User: What surface does this nanobody cover on its target, a CARDB domain-containing protein from Pseudomonadota?

Target: MASGRLGTAAPPADTDTTVYTVPADTVATLNVAVVNRGDDAATVRVAVTPDAAPADADWIEYDVVIPAGGGVLERSGIVAGPGERVIVRDDAGTCTYRIHGFEGSA

Starting nanobody: QVQLVQSGGGLVQAGGSLRLSCAASVRGFSIVNLGWYRQAPGKQRELVADITSDGRTNYADSGKGRFTISRDNAKNTVYLQMNRLKPEDTAVYYCHALARGGIFETAWGQGTQVTVSS

Predicted starting complex, target first:
């Protein structure tokens, strides 16, 4: 059982990337913090899904514009069950994603 | 830190086969997900397949039925067997890992060119 910082990533541009997978027998309560480190605005996607490729219903943020120069996004209260993934993407490839929260018994 | 070293790839005629390998060099990490992405010229990097530590596989539609992902957990190595290759499979293939030390971290391999000639 873990709490606090659970994961970080800075994926390549336009690439759906798995950055967190809920462990077996675990329910996770998550926050996703995103910052745009780049000089241009970025569009951000976040999905929670059991699959490597999100279905349309799995997206919780879809092409949300985050301004250049340290623009931020945070989504909290994400509850995910065993084997579910957090998948992220930004068109610019300039965003940092931090996953934090806690993992408890399922 | 997780480092990924890829091998395999190269030039092959349409209808042929290739096997890609990716070895993870880890100290203090559990490798949770291993997978393969590809990027053709002028296109976005896209998932091809991934596999969890307990063996659950996912495949993108483009290679489903032709590609098989597998892993050797003792060696922290993932393989992609690509059969019945087509020219549209031409791309740089990247290994990707989601690893957990204290937190989850991602890593990418250096890339391996696969070229399928007609």
């Amino acid at each position: 059982m873990a709490s606090g910082r659970l994961g970080t990533a800075a994926p390549p541009a336009d690439t759906d990337t798995t950055v967190y997978t809920v462990p077996a027998d675990t329910v996770a309560t998550l926050n996703v913090a995103v910052v745009n480190r780049g000089d241009d605005a970025a569009t951000v996607r976040v999905a929670v899904t059991p699959d490597a490729a999100p279905a349309d219903a799995d997206w919780i943020e879809y092409d949300v514009v985050i301004p250049a120069g340290g623009g931020v996004l945070e989504r909290s209260g994400i509850v995910a069950g065993p084997g579910e993934r957090v998948i992220v993407r930004d068109d610019a490839g300039t965003c940092t994603y931090r996953i934090h929260g806690f993992e408890g018994s399922a | 830190q997780v480092q990924l070293v890829q091998s395999g790839g190269g030039l092959v005629q349409a209808g042929g086969s290739l096997r890609l390998s990716c070895a993870a060099s880890v100290r203090g990490f559990s490798i949770v997900n291993l997978g393969w992405y590809r990027q053709a010229p002028g296109k976005q990097r896209e998932l091809v397949a991934d596999i969890t530590s307990d063996g659950r596989t996912n495949y993108a539609d483009s290679g489903k039925g032709r590609f098989t992902i597998s892993r050797d957990n003792a060696k922290n190595t993932v393989y992609l067997q690509m059969n019945r290759l087509k020219p549209e499979d031409t791309a740089v293939y990247y290994c990707h890992a989601l690893a957990r030390g204290g937190i989850f971290e991602t890593a990418w391999g250096q890339g391996t060119q696969v070229t399928v000639s007609s």

Advisor: It lies across the target's strand residues R5–T8 and T17–T21, reaching R85, R89, E103 and the loops around P12–D16 and A52. Numbering runs sequentially along each chain, without an antibody scheme. All structures and binding outcomes here are computed, and none has been measured.

User: Round one is F104Q, in the nanobody's CDR3. What happens?

Advisor: F104 packs against target Y20 and T21 and makes backbone hydrogen bonds with L6 and T8. The swap is predicted to strengthen binding and enters the parent sequence, the best design so far. Glutamine keeps the backbone pairing and Y20 contact, and its new hydrogen bond to the T21 backbone probably explains the gain.

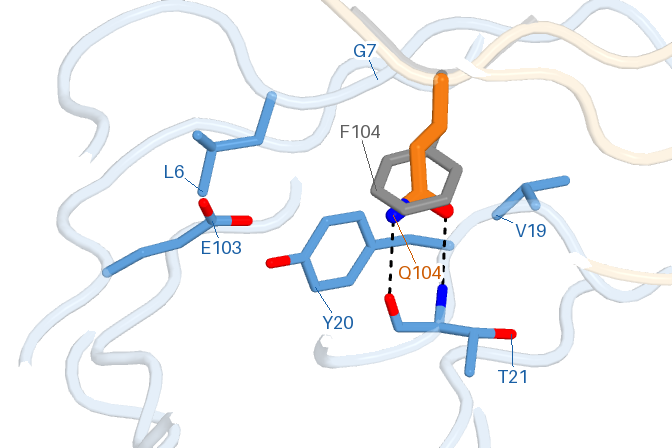
F104Q near target L6, Y20 and T21, with the old side chain gray, the new one orange and target residues blue. In every panel, a dashed line is a polar contact in that particular model; the text follows the consensus of the predictions, so the two can differ.

User: What about L98Y, also in CDR3?

Advisor: L98 rests on target V19 and Y20. Predicted affinity decreases sharply, so leucine stays. No reliable bound arrangement emerges; tyrosine may be too large or polar for this hydrophobic spot.

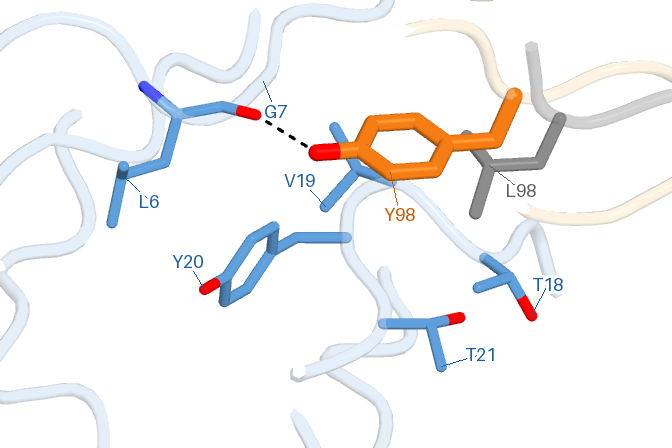
L98Y beside target V19, Y20 and T21.

User: And N33G/R56Q/T106Y?

Advisor: N33 in CDR1 hydrogen-bonds to target T21, R56 in CDR2 has no stable contact in this parent, and T106 in CDR3 lies against target V19. The combination is computed to be highly unfavorable and is dropped. The model cannot place the binder confidently, and no single swap can be blamed.

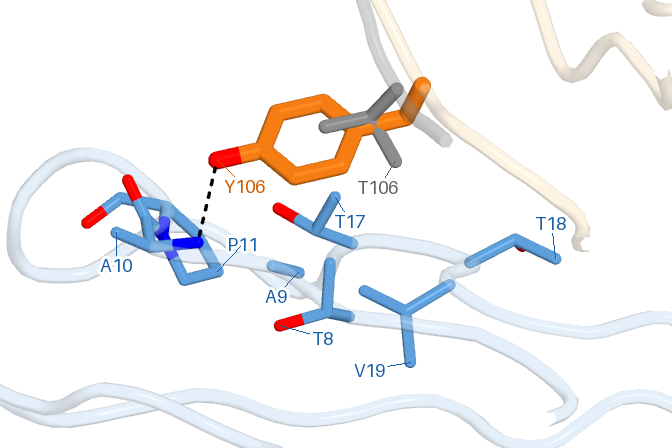
T106Y near target T8, T17 and V19.

User: How does T52S/H96Y/L98K fare?

Advisor: T52 in CDR2 grazes target R85, while in CDR3 H96 contacts target T17 and L98 covers V19 and Y20. This set is predicted to impair binding severely, leaving the parent unchanged. The complex is uncertain. Burying lysine's charge could be costly, but its effect is not isolated.

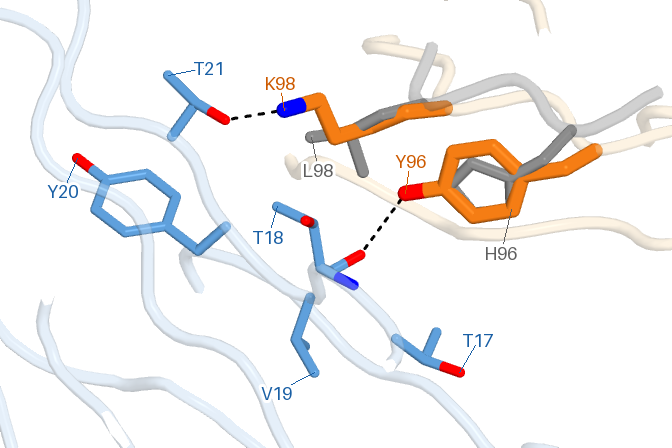
L98K and H96Y alongside target T17, V19 and Y20.

User: What does Q104L do?

Advisor: Q104 pairs with the backbone of target L6 and T8, touches Y20 and bonds to the T21 backbone. Predicted affinity falls steeply, and glutamine remains. There is no dependable pose. Leucine cannot form the side-chain hydrogen bond, but neither could the original phenylalanine, so shape may matter too.

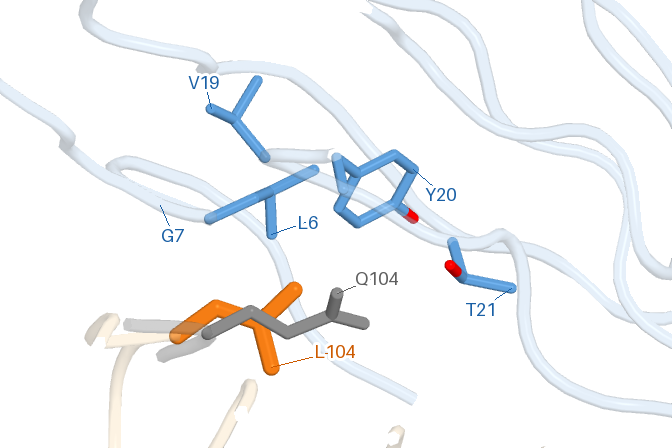
Q104L near target L6, Y20 and T21.

User: And T52L?

Advisor: The binder's T52 only brushes target R85. The swap is predicted to weaken binding and is not kept. Leucine skims target T21 and R85, while framework Y37 gains a hydrogen bond to the target's T18 backbone. These contacts do not explain the loss.

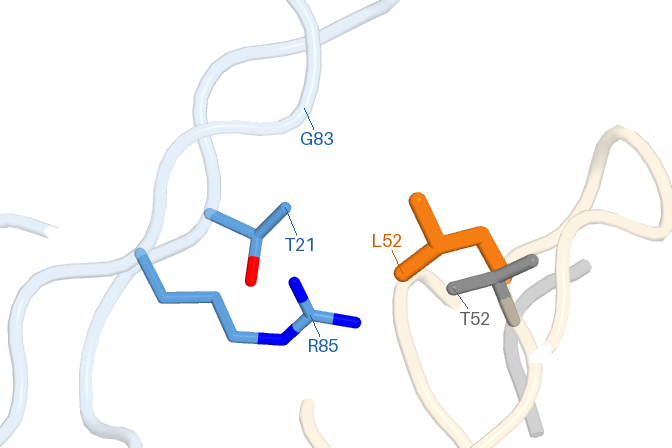
T52L with target T21, G83 and R85.

User: What comes of N33Q?

Advisor: N33 hydrogen-bonds to target T21. Lengthening it is computed to be unfavorable, so asparagine stays. Glutamine only grazes target T18, T21 and R85, suggesting that the extra carbon carries the amide out of bonding position.

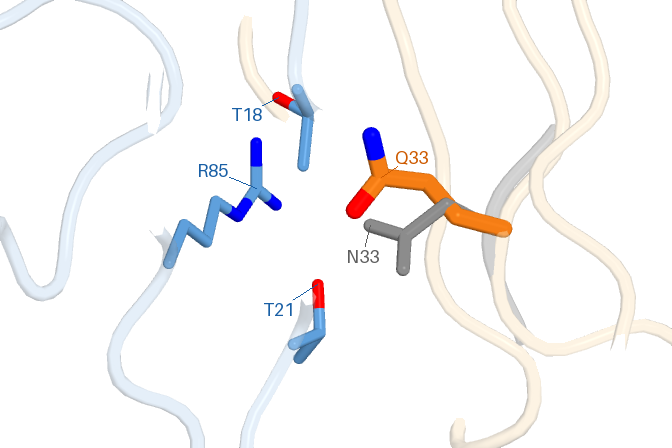
N33Q among target T18, T21 and R85.

User: How about D50Y in CDR2?

Advisor: D50 forms a salt bridge with target R85. Predicted affinity decreases, and the parent stands. Tyrosine hydrogen-bonds to target T18 and meets A52, which apparently does not repay the lost charge pair.

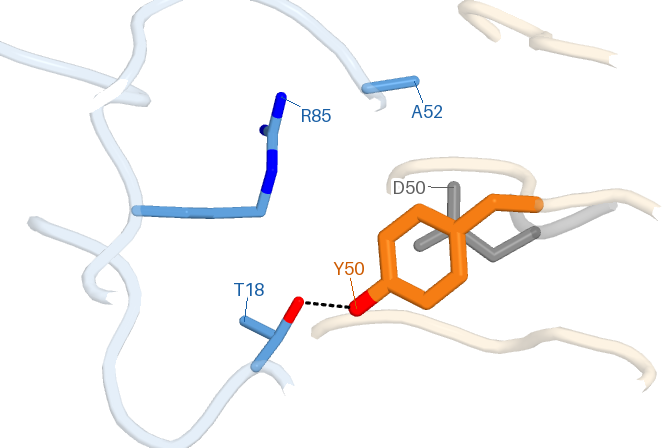
D50Y with target T18, A52 and R85.

User: What happens with Q104W?

Advisor: Q104 sits against target Y20, bonding to the backbone of L6, T8 and T21. Tryptophan is predicted to weaken binding greatly and is discarded. No trustworthy complex results. Its double ring may fit poorly where phenylalanine is tolerated and a slender amide is preferred.

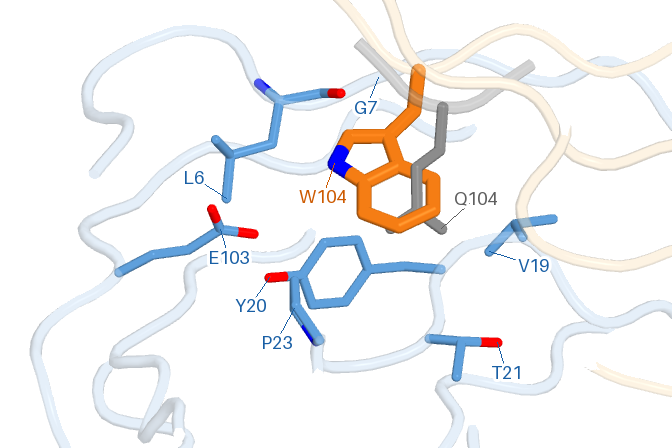
Q104W near target L6, Y20, T21 and P23.

User: And N33Y?

Advisor: Here N33 again starts with its hydrogen bond to target T21. The swap is predicted to impair binding and is left out. The ring lies against target T18 and R85, but that packing seems a poor substitute for the bond.

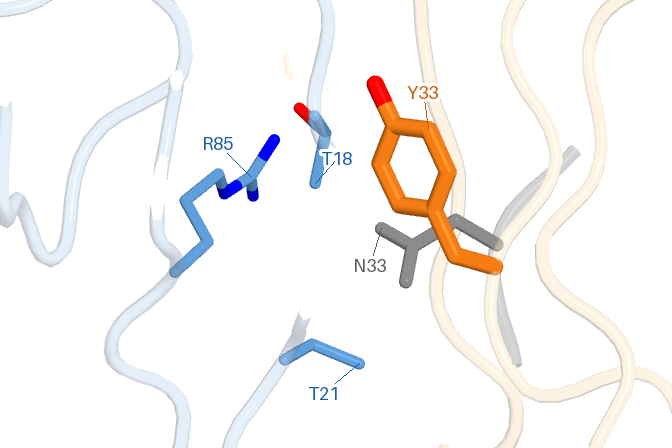
N33Y beside target T18, T21 and R85.

User: What about D50W/L98F/T106I?

Advisor: D50 pairs with target R85, L98 contacts target V19 and Y20, and T106 also touches V19. Together the swaps are computed to be strongly unfavorable, so none carries forward. The binding mode is unresolved. Losing the salt bridge and crowding the strand are both plausible causes.

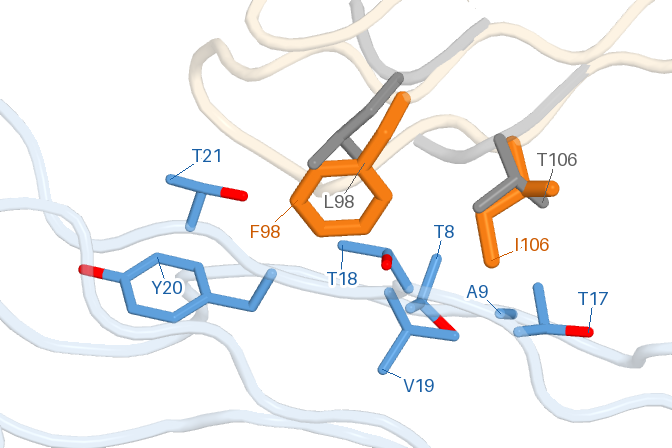
L98F and T106I, overlaid on the parent's pose, near target T17, V19 and Y20.

User: How does E105P in CDR3 turn out?

Advisor: E105 makes only glancing contact with target T8. Predicted affinity drops heavily, and glutamate is retained. No convincing pose appears. Proline restricts the backbone and lacks an amide hydrogen, so it may disrupt neighboring Q104's pairing with the target strand.

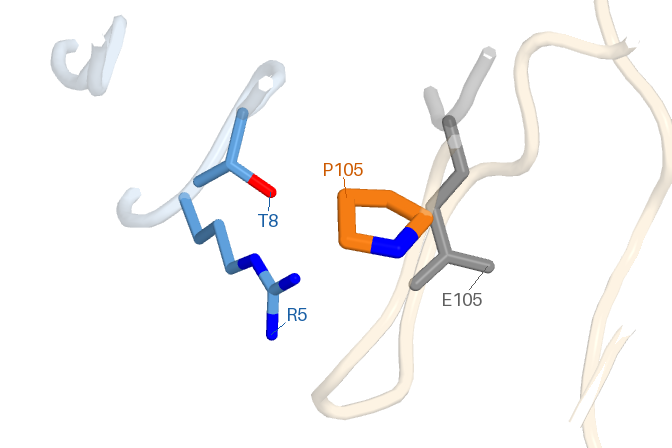
E105P near target R5 and T8.

User: And N33Y/R56W/I103M?

Advisor: N33 bonds to target T21, R56 has no lasting partner, and I103 in CDR3 rests on target R5 and L6. The trio is predicted to weaken binding and is set aside. Y33 bonds to target T18 instead, W56 finds no steady contact, and M103 adds target T8, while framework W108 loses target T15. N33Y is computed to be unfavorable alone, so it may account for the decline.

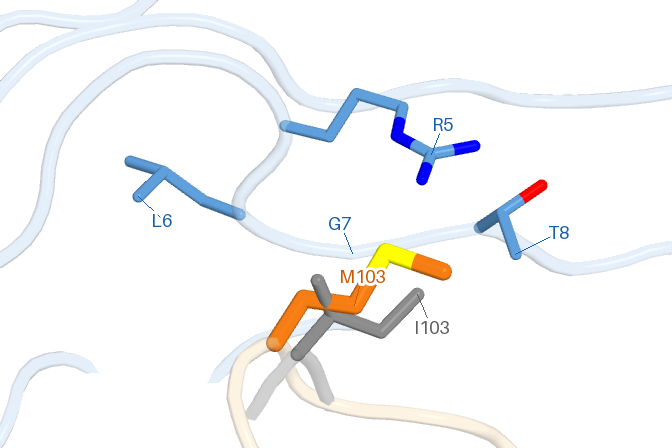
I103M along target R5, L6, G7 and T8.

User: What does N58Y in CDR2 do?

Advisor: N58 lies against target A52. Predicted affinity increases substantially, and Y58 joins the parent sequence. Tyrosine covers both target A52 and A53, and the binder's D50 now touches A52 too. The broad ring probably suits the small, nonpolar alanines of this exposed loop.

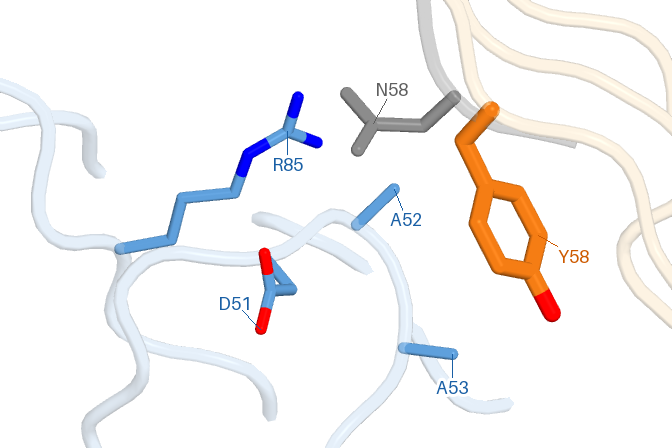
N58Y with target D51, A52, A53 and R85.

User: How about G102E/I103Y/T106N, all in CDR3?

Advisor: G102 has no consistent contact, I103 meets target R5 and L6, and T106 meets target V19. The combination is predicted to improve binding, and all three swaps carry forward. E102 brushes target R5, Y103 spreads over R5 through T8, and N106 lightly touches T8, A9 and T17 through V19. Wider strand coverage or attraction between glutamate and arginine could help, but the contributions cannot be separated.

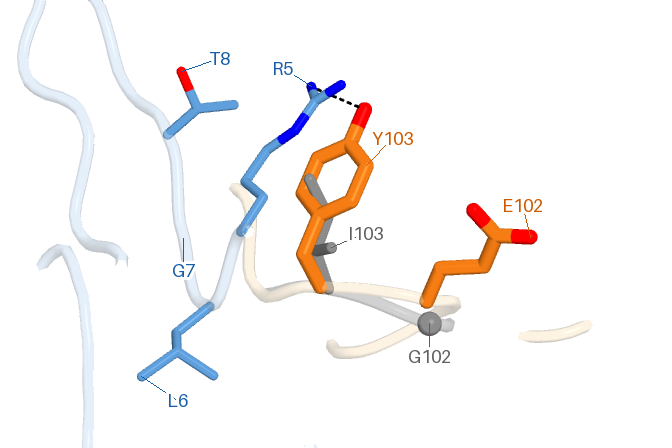
I103Y and G102E along target R5, L6, G7 and T8.

User: And N33R?

Advisor: N33 still holds its hydrogen bond to target T21. Arginine is computed to be unfavorable and is not adopted. It gives up that bond and presses against target R85, where the two positive charges likely repel.

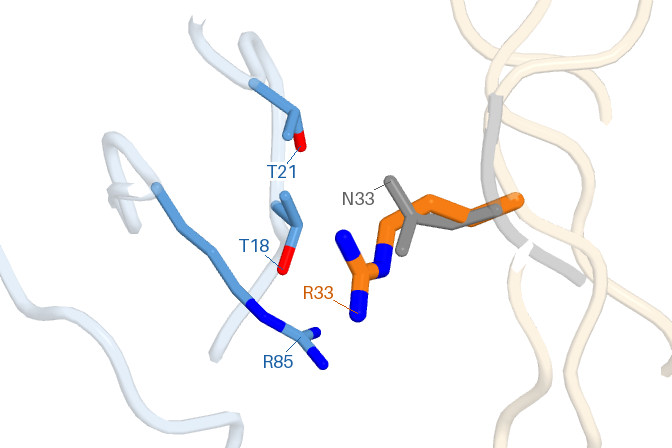
N33R near target T18, T21 and R85.

User: What comes of N33H/Y103G/N106T?

Advisor: N33 bonds to target T21, Y103 covers target R5 through T8, and N106 skims the target around T8 and V19. Predicted affinity decreases, so the parent holds. H33 packs and hydrogen-bonds with target T21 and R85, and T106 regains packing on V19, but G103 hardly reaches R5 and L6. Losing the tyrosine's coverage may outweigh the gains, though that swap is not isolated.

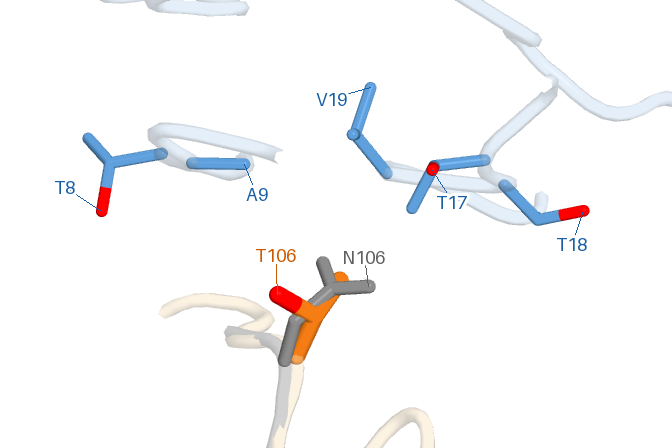
N106T with target T8, A9, T17, T18 and V19.

User: What about R100W in CDR3?

Advisor: R100 makes a salt bridge to target E103. The swap is predicted to impair binding, and arginine stays. Tryptophan settles against target P23, a nonpolar contact apparently worth less than the charge pair.

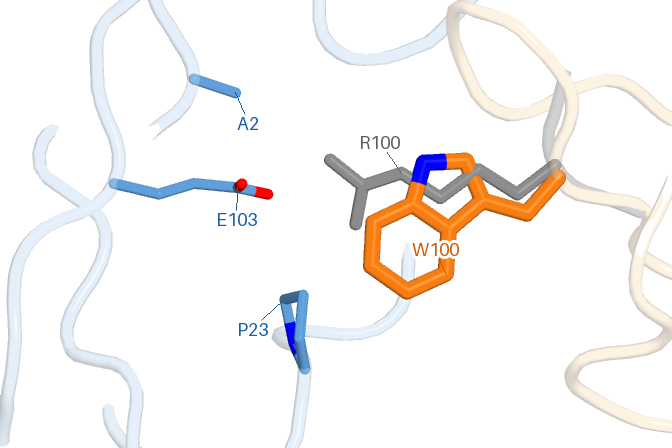
R100W near target A2, P23 and E103.

User: And L98H?

Advisor: L98 packs against target V19 and Y20. Histidine is predicted to weaken binding markedly and is not retained. It contacts target T18, Y20 and T21, hydrogen-bonding to T21 and the V19 backbone. The binder's Q104 gains packing on target T21, but N33 loses its bond there and Y103 loses target T8. A polar ring seems to disturb its neighbors where leucine fits, so extra contacts need not help.

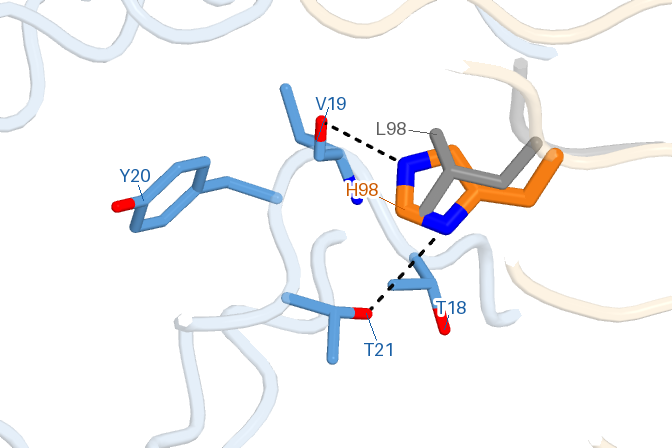
L98H among target T18, V19, Y20 and T21.

User: Which design comes out best overall, and what does this target want?

Advisor: The best carries N58Y/G102E/I103Y/F104Q/T106N, with a confidently modelled interface and much higher predicted affinity than the start.

Final nanobody: QVQLVQSGGGLVQAGGSLRLSCAASVRGFSIVNLGWYRQAPGKQRELVADITSDGRTYYADSGKGRFTISRDNAKNTVYLQMNRLKPEDTAVYYCHALARGEYQENAWGQGTQVTVSS

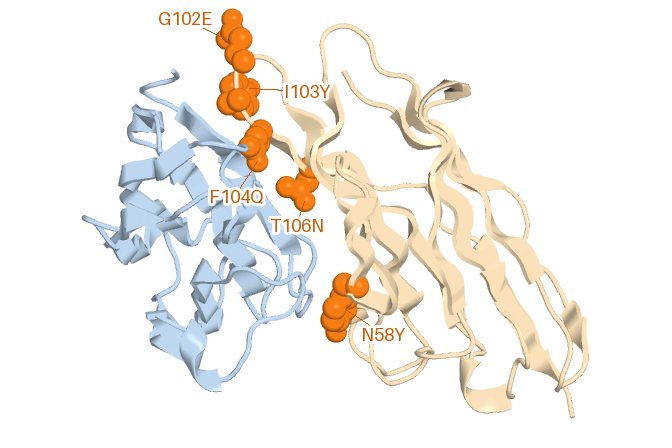
The final complex, with the target pale blue, the binder pale orange and side chains differing from the start as orange spheres.

The predictions favor a CDR3 that pairs backbone to backbone with target L6 and T8, with glutamine at binder position 104 reaching the target's T21 backbone. They favor leucine at 98 on target V19 and Y20, asparagine at 33 bonding to target T21, and tyrosine at 58 over target A52 and A53. Charges should stay complementary, with binder D50 facing target R85 and binder R100 facing target E103. Binder Y103 along target R5–T8 is supported only together with E102 and N106. Framework Y37, Q44, R45, L47 and W108 also contact the target but are never varied.

The predictions disfavor rings at binder position 98, leucine or tryptophan at 104, proline at 105, leucine at 52, longer side chains at 33, especially a positive one beside target R85, and trading either salt bridge for aromatic packing.